# Designing a minibinder against PCu(A)C

The target was the copper chaperone PCu(A)C from Longimonas sp.

Target sequence: MLAYTRFLGAAVLCTALVLGGCGAEAPDDASSPAEDNASSDPLTVSDAWVRPVAEGGVTALYATVHRREATPDTLLRIEAPFSDRTEIHETVERDDGTMGMDELEQGLLLPASSETRLQPGGLHGMLYDANRTLSIGDTVEVTLHFAEGASQTVQASVRNTPPPHQAP

Starting binder sequence: NKRKLIMIKYVKFKSREELLEYLKKVEPKVDPKELEVFRELVEEVENAPDEPYAAEVYYFDNGTLDVYGPFPPLNQ

Co-folded model of the target and the binder:
């Protein structure tokens, strides 16, 4: 059993040559209407990504949170099916000049009419005790819960580096 | 039993080579289950431009560590 041959799974996509005449069956159709982000939700999350992690490991969620309302909000909690314990952290400079991270136990303030970036070396979600391995190229679902705005469930790509910036 | 995270640090490196030297130095402390992920990071850094970088380093109670990056350093 050759462990490094796992990436040959991409060849499965090429077998779509099967069955011919199925032009209408390729519609991953209305089963995912939530992909339409033109909803009236005044708070959105874009550019979500997490780092690769082995089962049992710790990873982080990064993203951009857009608060379009004229009032502030608070990101209270992150939920992920692959992690039972999450925290919100910020980078803090210590007295000895090193950088450390502290938990924001009361949540992350989202100023009115603003973008708040969760990024390496800054703010981020900590996702502990992964219950499975996440590999580069995977996509995982995470949900962000807010004090005022509706919860946002987004797809986060598994990457070592930030994804390309995308417009809402 | 699962290892417990005890500390997270954000570390800056003045060059790609400084980060590579660090990664080679710390590889023996990487949890065996994370070695494949760690080696993907090393490969990415080996192919990266020669410029400053940052990494996040997680320290665990069993003496292992995990390294994540490479990241552009924040302005400071």
């Amino acid at each position: 059993m050759l462990a490094y041959t796992r990436f040959l799974g991409a060849a499965v996509l090429c077998t779509a040559l099967v069955l011919g005449g199925c032009g209408a069956e390729a519609p991953d159709d209305a089963s995912s209407p939530a992909e339409d982000n033109a909803s009236s939700d005044p708070l959105t999350v874009s550019d979500a990504w997490v780092r690769p992690v082995a089962e049992g490991g710790v990873t982080a969620l990064y993203a951009t949170v857009h608060r379009r309302e004229a009032t502030p909000d608070t990101l209270l909690r992150i939920e992920a099916p692959f992690s039972d314990r999450t925290e919100i952290h910020e980078t803090v400079e210590r007295d000895d000049g090193t950088m450390g991270m502290d938990e924001l136990e009361q949540g992350l303030l989202l100023p009115a009419s603003s973008e708040t970036r969760l990024q390496p070396g800054g703010l981020h979600g900590m996702l502990y005790d992964a219950n499975r391995t996440l590999s580069i190229g995977d996509t995982v679902e995470v949900t962000l819960h807010f004090a005022e705005g509706a919860s946002q469930t987004v797809q986060a790509s598994v990457r070592n580096t930030p994804p390309p910036h995308q417009a809402p | 039993n699962k290892r417990k995270l005890i500390m997270i640090k954000y570390v800056k490196f003045k060059s790609r080579e400084e980060l590579l030297e660090y990664l080679k130095k710390v590889e023996p402390k990487v949890d065996p289950k994370e070695l494949e992920v760690f080696r993907e990071l090393v490969e990415e850094v080996e192919n990266a431009p020669d410029e400053p970088y940052a990494a996040e380093v997680y320290y665990f109670d069993n003496g292992t560590l995990d390294v994540y990056g490479p990241f552009p350093p924040l302005n400071q």

All structures and outcomes described here were computed, and none was confirmed by experiment.

## The helices and the N-terminal loop

The first variant combined the binder mutations L19N and E34Q. L19, in helix 1, had no stable contact with the target, while E34, in helix 2, lay against target A54 and hydrogen-bonded to its backbone. The pair was strongly favored by the calculation and became the current lead. N19 stayed off the target and Q34 kept both interactions. Elsewhere, binder K2 gained a salt bridge to target D129, and binder L5 met target M101. Removing a negative charge near target E55 may have helped, but neither mutation was tested alone.

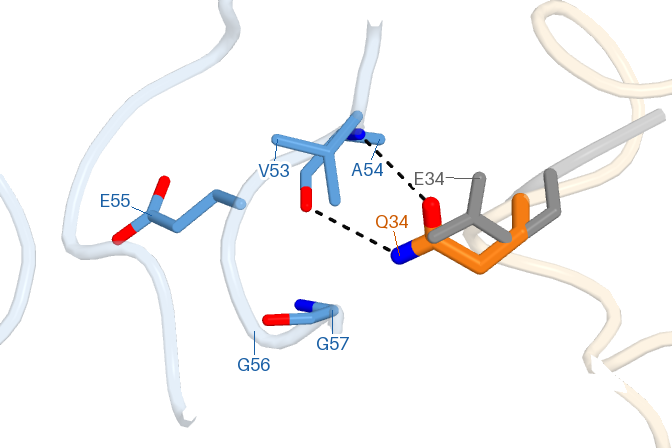
E34Q beside target V53 to G57, with the old side chain in gray, the new one in orange and target residues in blue. In every panel, a dashed line is a polar contact in that particular model; the text counts only contacts that most of the models share.

K2H replaced the loop lysine that now paired with target D129. Predicted binding was essentially unchanged, and the lead kept K2. The histidine only grazed D129, suggesting that this salt bridge contributed little.

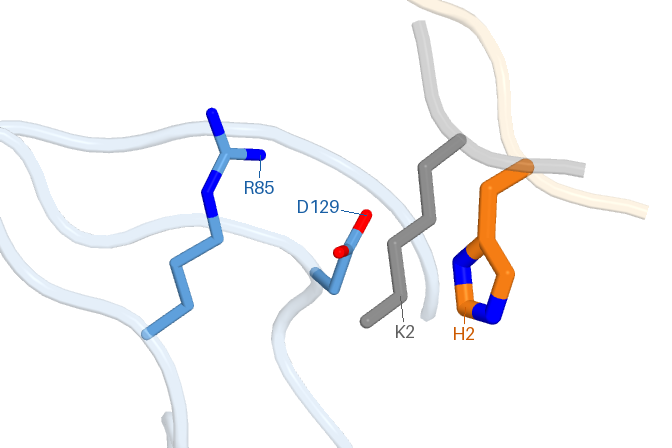
K2H with target R85 and D129.

## The loop after strand 3

F71D put a carboxylate in place of a ring that rested on target W49, P120 and P162. This variant was predicted to bind better and became the current lead. D71 retained the P120 contact and formed a salt bridge with target R51, while binder L5 picked up target Y128. Pairing with the arginine's positive charge was probably worth more than the lost aromatic packing.

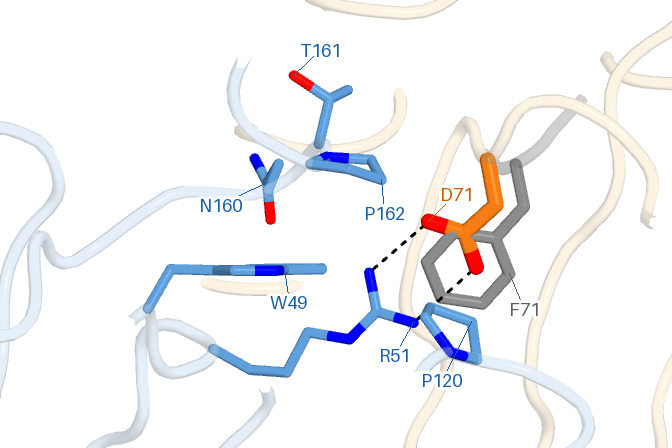
F71D among target W49, R51, P120 and N160 to P162.

## Helix 2 and the N-terminal loop

K33E reversed the charge of a helix 2 residue that only brushed target A54. The calculation disfavored it, and it was dropped. E33 lightly touched target A54 and E55, and binder V37 gained contact with A54. Repulsion between the two glutamates is a plausible cause.

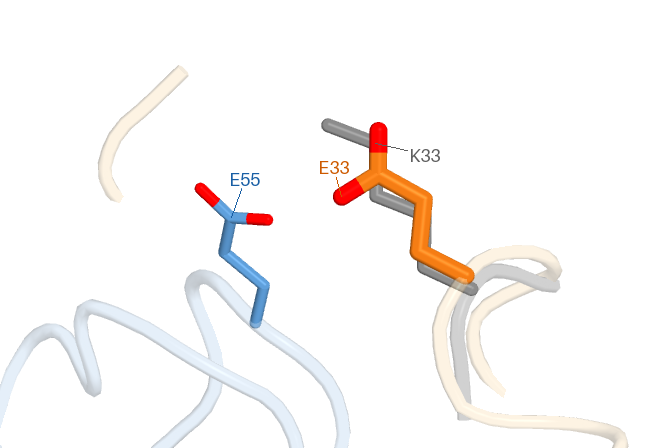
K33E near target E55.

The next variant joined L5K to E40Q. Binder L5 had sat against target M101 and Y128, and binder E40 against target I136. Together the mutations were predicted to be very harmful, and neither was kept. K5 made only glancing contact with target H89, M101 and Y128, as did Q40 with I136 and N160. A charged lysine probably suited the methionine and aromatic ring less well than leucine, although E40Q may have shared the cost.

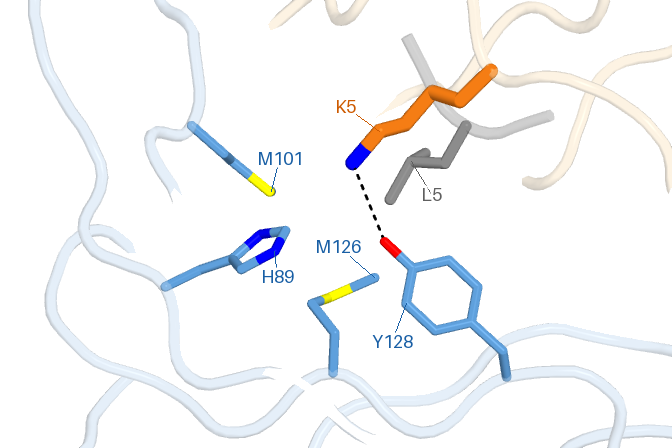
L5K with target H89, M101, M126 and Y128.

## Strand 3

Y68K changed a tyrosine that leaned on target R51 and hydrogen-bonded to the backbone of target V58. The mutation was predicted to be helpful and joined L19N, E34Q and F71D in the current lead. K68 preserved both interactions and added a hydrogen bond to the backbone of target P52, while binder V37 gained contact with target A54. Lysine's flexible chain and ammonium group can serve several carbonyls at once, which may explain why it suited a site so close to an arginine.

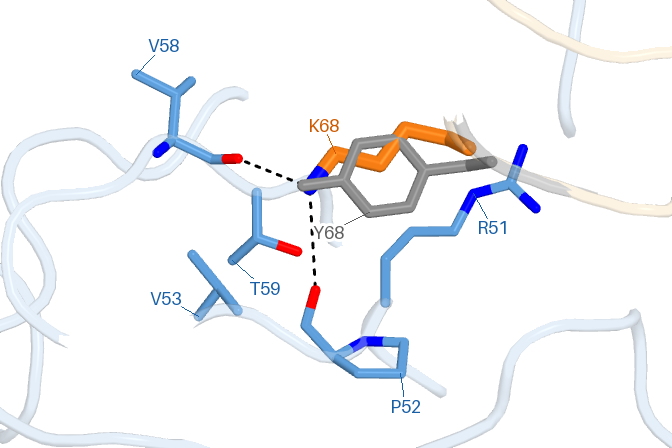
Y68K beside target R51, P52, V53, V58 and T59.

## Helix 2 and the binder's loops

V37F and E40K were introduced together. Binder V37 had fitted against target P52, V53 and A54, whereas E40 now only skimmed target I136 and N160. The variant was predicted to bind worse and was set aside. F37 kept the valine's partners and also reached target T133, L134 and S135, binder E56 gained target H124, and K40 had no lasting contact. The added contacts do not explain the decline, which could have come from either the bulkier ring or the charge reversal.

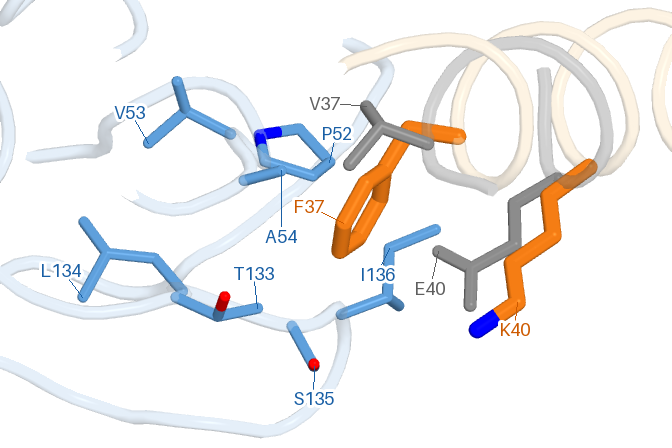
V37F and E40K with target P52 to A54 and T133 to I136.

K4R exchanged one positive side chain for another at a loop position with no regular target partner. The calculation was indifferent, so K4 stayed. The arginine found no partner either, which probably explains the neutral result.

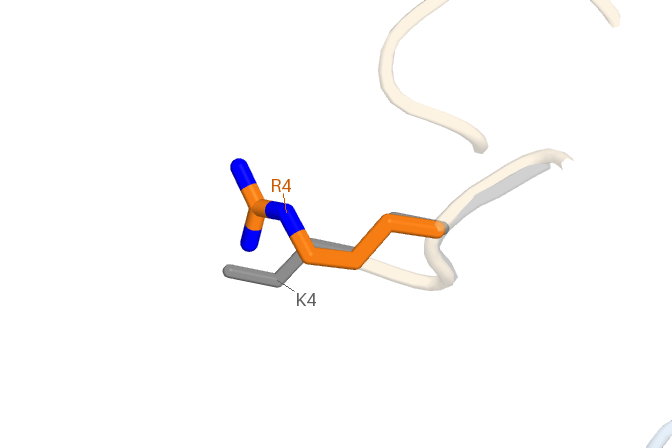
K4R, with no target residue close enough to be drawn.

G69K added a long side chain just after strand 3, where the glycine had lightly touched target R51 and N160. It was strongly disfavored by the calculation and was discarded. The variant could not be placed reliably on the target, so its contacts are unknown. There may have been no room for a side chain, or the loop may have needed a backbone shape that glycine adopts more easily.

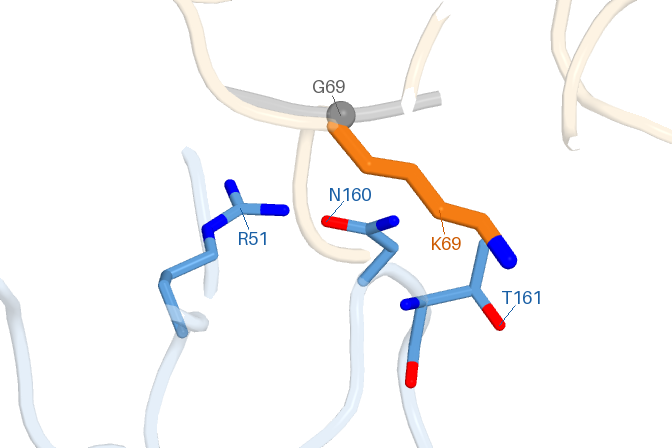
G69K laid onto the earlier design's pose, near target R51, N160 and T161.

## The strands and their neighbors

F60D and K68E placed acids on strands 2 and 3. Binder F60 had covered target V58, while K68 had lain along target R51 and bonded to the P52 and V58 backbones. Predicted binding was far worse, and the current lead stood. The binder shifted on the target, and D60 lost V58. E68 formed a salt bridge with target R51 and a hydrogen bond with target Y62, but binder E56 lost its own bridge to R51. Binder L5 and Y58 also came away from target M101 and V58, respectively. A carboxylate cannot donate hydrogen bonds to carbonyls, and E68 may have competed with E56, though losing the F60 ring could also have mattered.

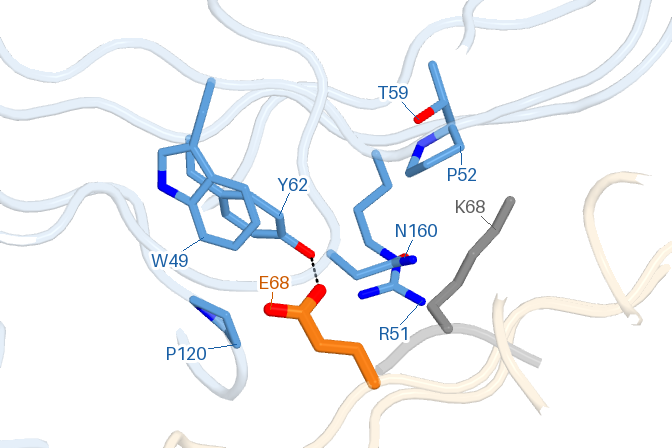
K68E among target residues including R51, P52, T59 and Y62.

Another variant paired L41Q with E56I. Binder L41 had merely brushed target N160. Binder E56, on strand 2, had formed a salt bridge with target R51, hydrogen-bonded to target Y62 and the G121 backbone, and touched P120. The combination was predicted to be harmful and was not retained. Q41 still brushed N160, while I56 traded the whole network for contact with target M101. New backbone hydrogen bonds appeared elsewhere, but binder L5 and V37 lost some packing. Losing the glutamate's polar network is the likelier cause, though it was not isolated.

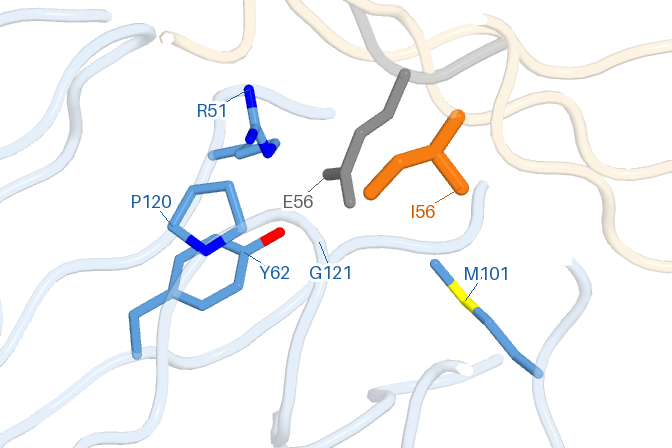
E56I with target R51, Y62, M101, P120 and G121.

G69H and D71Q altered both the glycine near target R51 and N160 and the aspartate that paired with R51 and touched target P120. This variant was predicted to bind much worse, so the lead was unchanged. The H69 backbone hydrogen-bonded to R51, while Q71 lay against target T161 and P162 without the salt bridge. Either the missing charge or the replacement of glycine could have been responsible, the latter being consistent with G69K.

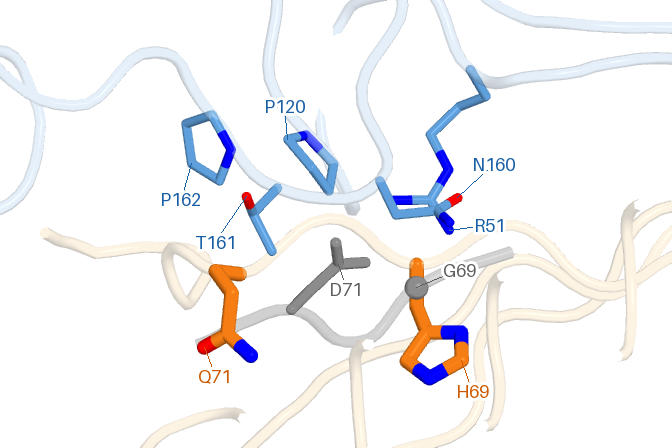
D71Q and G69H near target R51, P120 and N160 to P162.

E40H came with F60Y. Binder E40 had been at the fringe of target I136 and N160, and F60 had rested on target V58. The pair was predicted to be harmless but offered no gain and was not adopted. H40 grazed N160 and Y60 stayed on V58, suggesting that either aromatic ring could cover this valine.

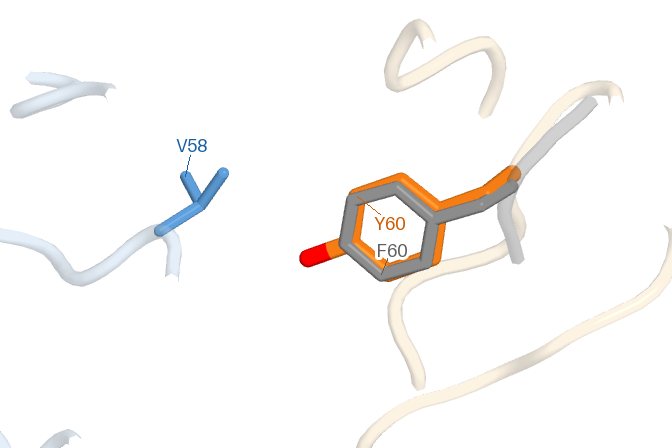
F60Y beside target V58.

## Helix 2 and the C-terminal loop

E36K reversed a charge on helix 2 at a position with no persistent target contact. The variant was predicted to bind about as well as the current lead, which kept E36. K36 was equally unengaged, so the charge there probably mattered little to the interface.

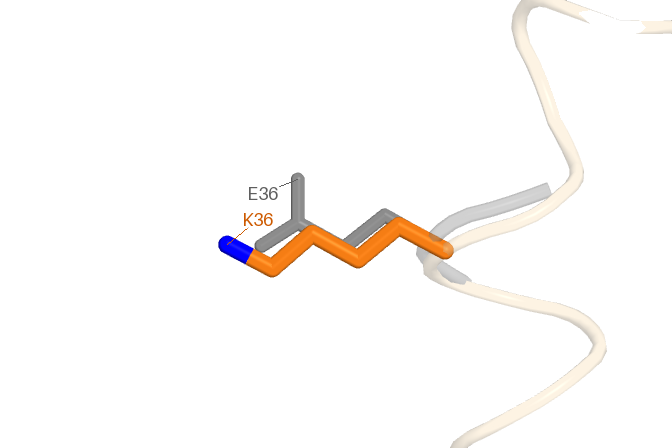
E36K, with no target residue near enough to be shown.

E44R was combined with D71L. Binder E44 had touched and hydrogen-bonded to target N160, and D71 had engaged target R51 and P120. The calculation strongly disfavored the pair, and both were dropped. R44 lay against target I136 instead, and L71 touched R51 with no charge to offer it. Despite new backbone hydrogen bonds elsewhere, binder E56 lost target P120 and G121, and binder Y58 lost target M126. As with D71Q, the missing salt bridge is a reasonable suspect, but a second mutation clouded both comparisons.

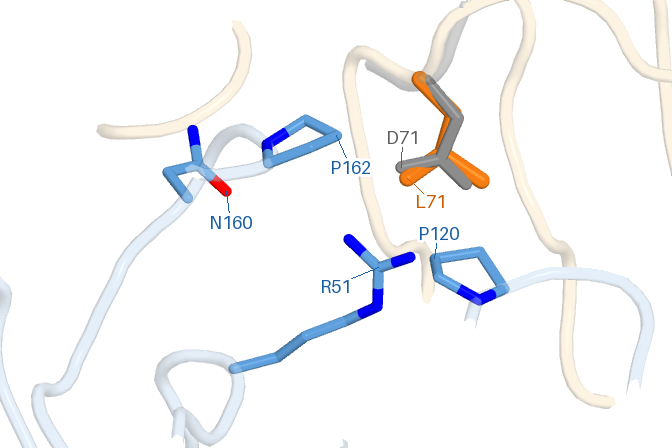
D71L with target R51, P120, N160 and P162.

L74E put an acid in place of a loop leucine that lay on target G121. Its predicted effect was neutral, and L74 remained. E74 made no consistent contact, implying that the leucine's packing was dispensable.

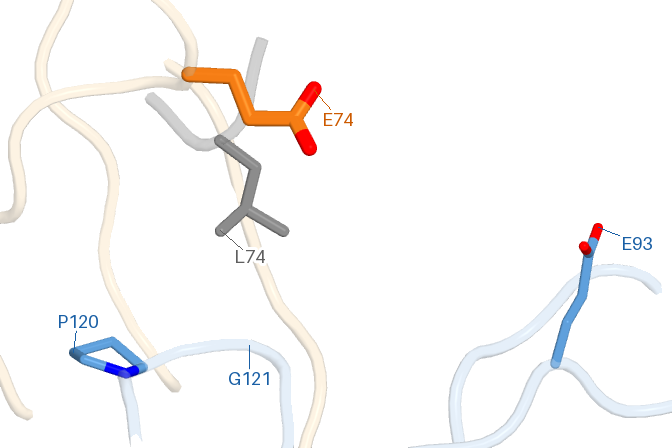
L74E near target E93, P120 and G121.

## The whole interface

The best design overall was the lead established by Y68K, carrying L19N, E34Q, Y68K and F71D. It was predicted to bind far better than the starting design, and its interface was modelled with confidence.

Final binder sequence: NKRKLIMIKYVKFKSREENLEYLKKVEPKVDPKQLEVFRELVEEVENAPDEPYAAEVYYFDNGTLDVKGPDPPLNQ

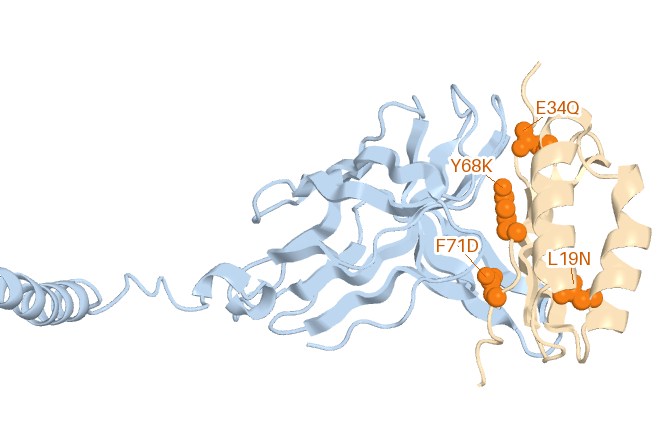
The final complex, with the target in pale blue, the binder in pale orange and side chains that differ from the start as orange spheres.

The predictions favored a binder organized around target R51. Acids at binder positions 56 and 71 paired with that arginine, while a lysine at 68 donated hydrogen bonds to the nearby target backbone. Polar side chains at binder positions 34 and 44 bonded to target A54 and N160.

Nonpolar contacts surrounded this center. Binder L5, I8 and Y10 covered the target patch of M99, M101, M126 and Y128, and the compact binder V37 met target P52 to A54. Aromatic rings at binder positions 58 and 60 lay on target V58, with phenylalanine or tyrosine acceptable at 60. Positions 2, 4, 36 and 74 tolerated the mutations tried.

The calculations argued against replacing binder G69 or placing an acid at 33, near target E55. Less certainly, because the mutations came in pairs, they also argued against a charge at 5, extra bulk at 37, acids at 60 and 68, and removing the acids at 44, 56 or 71.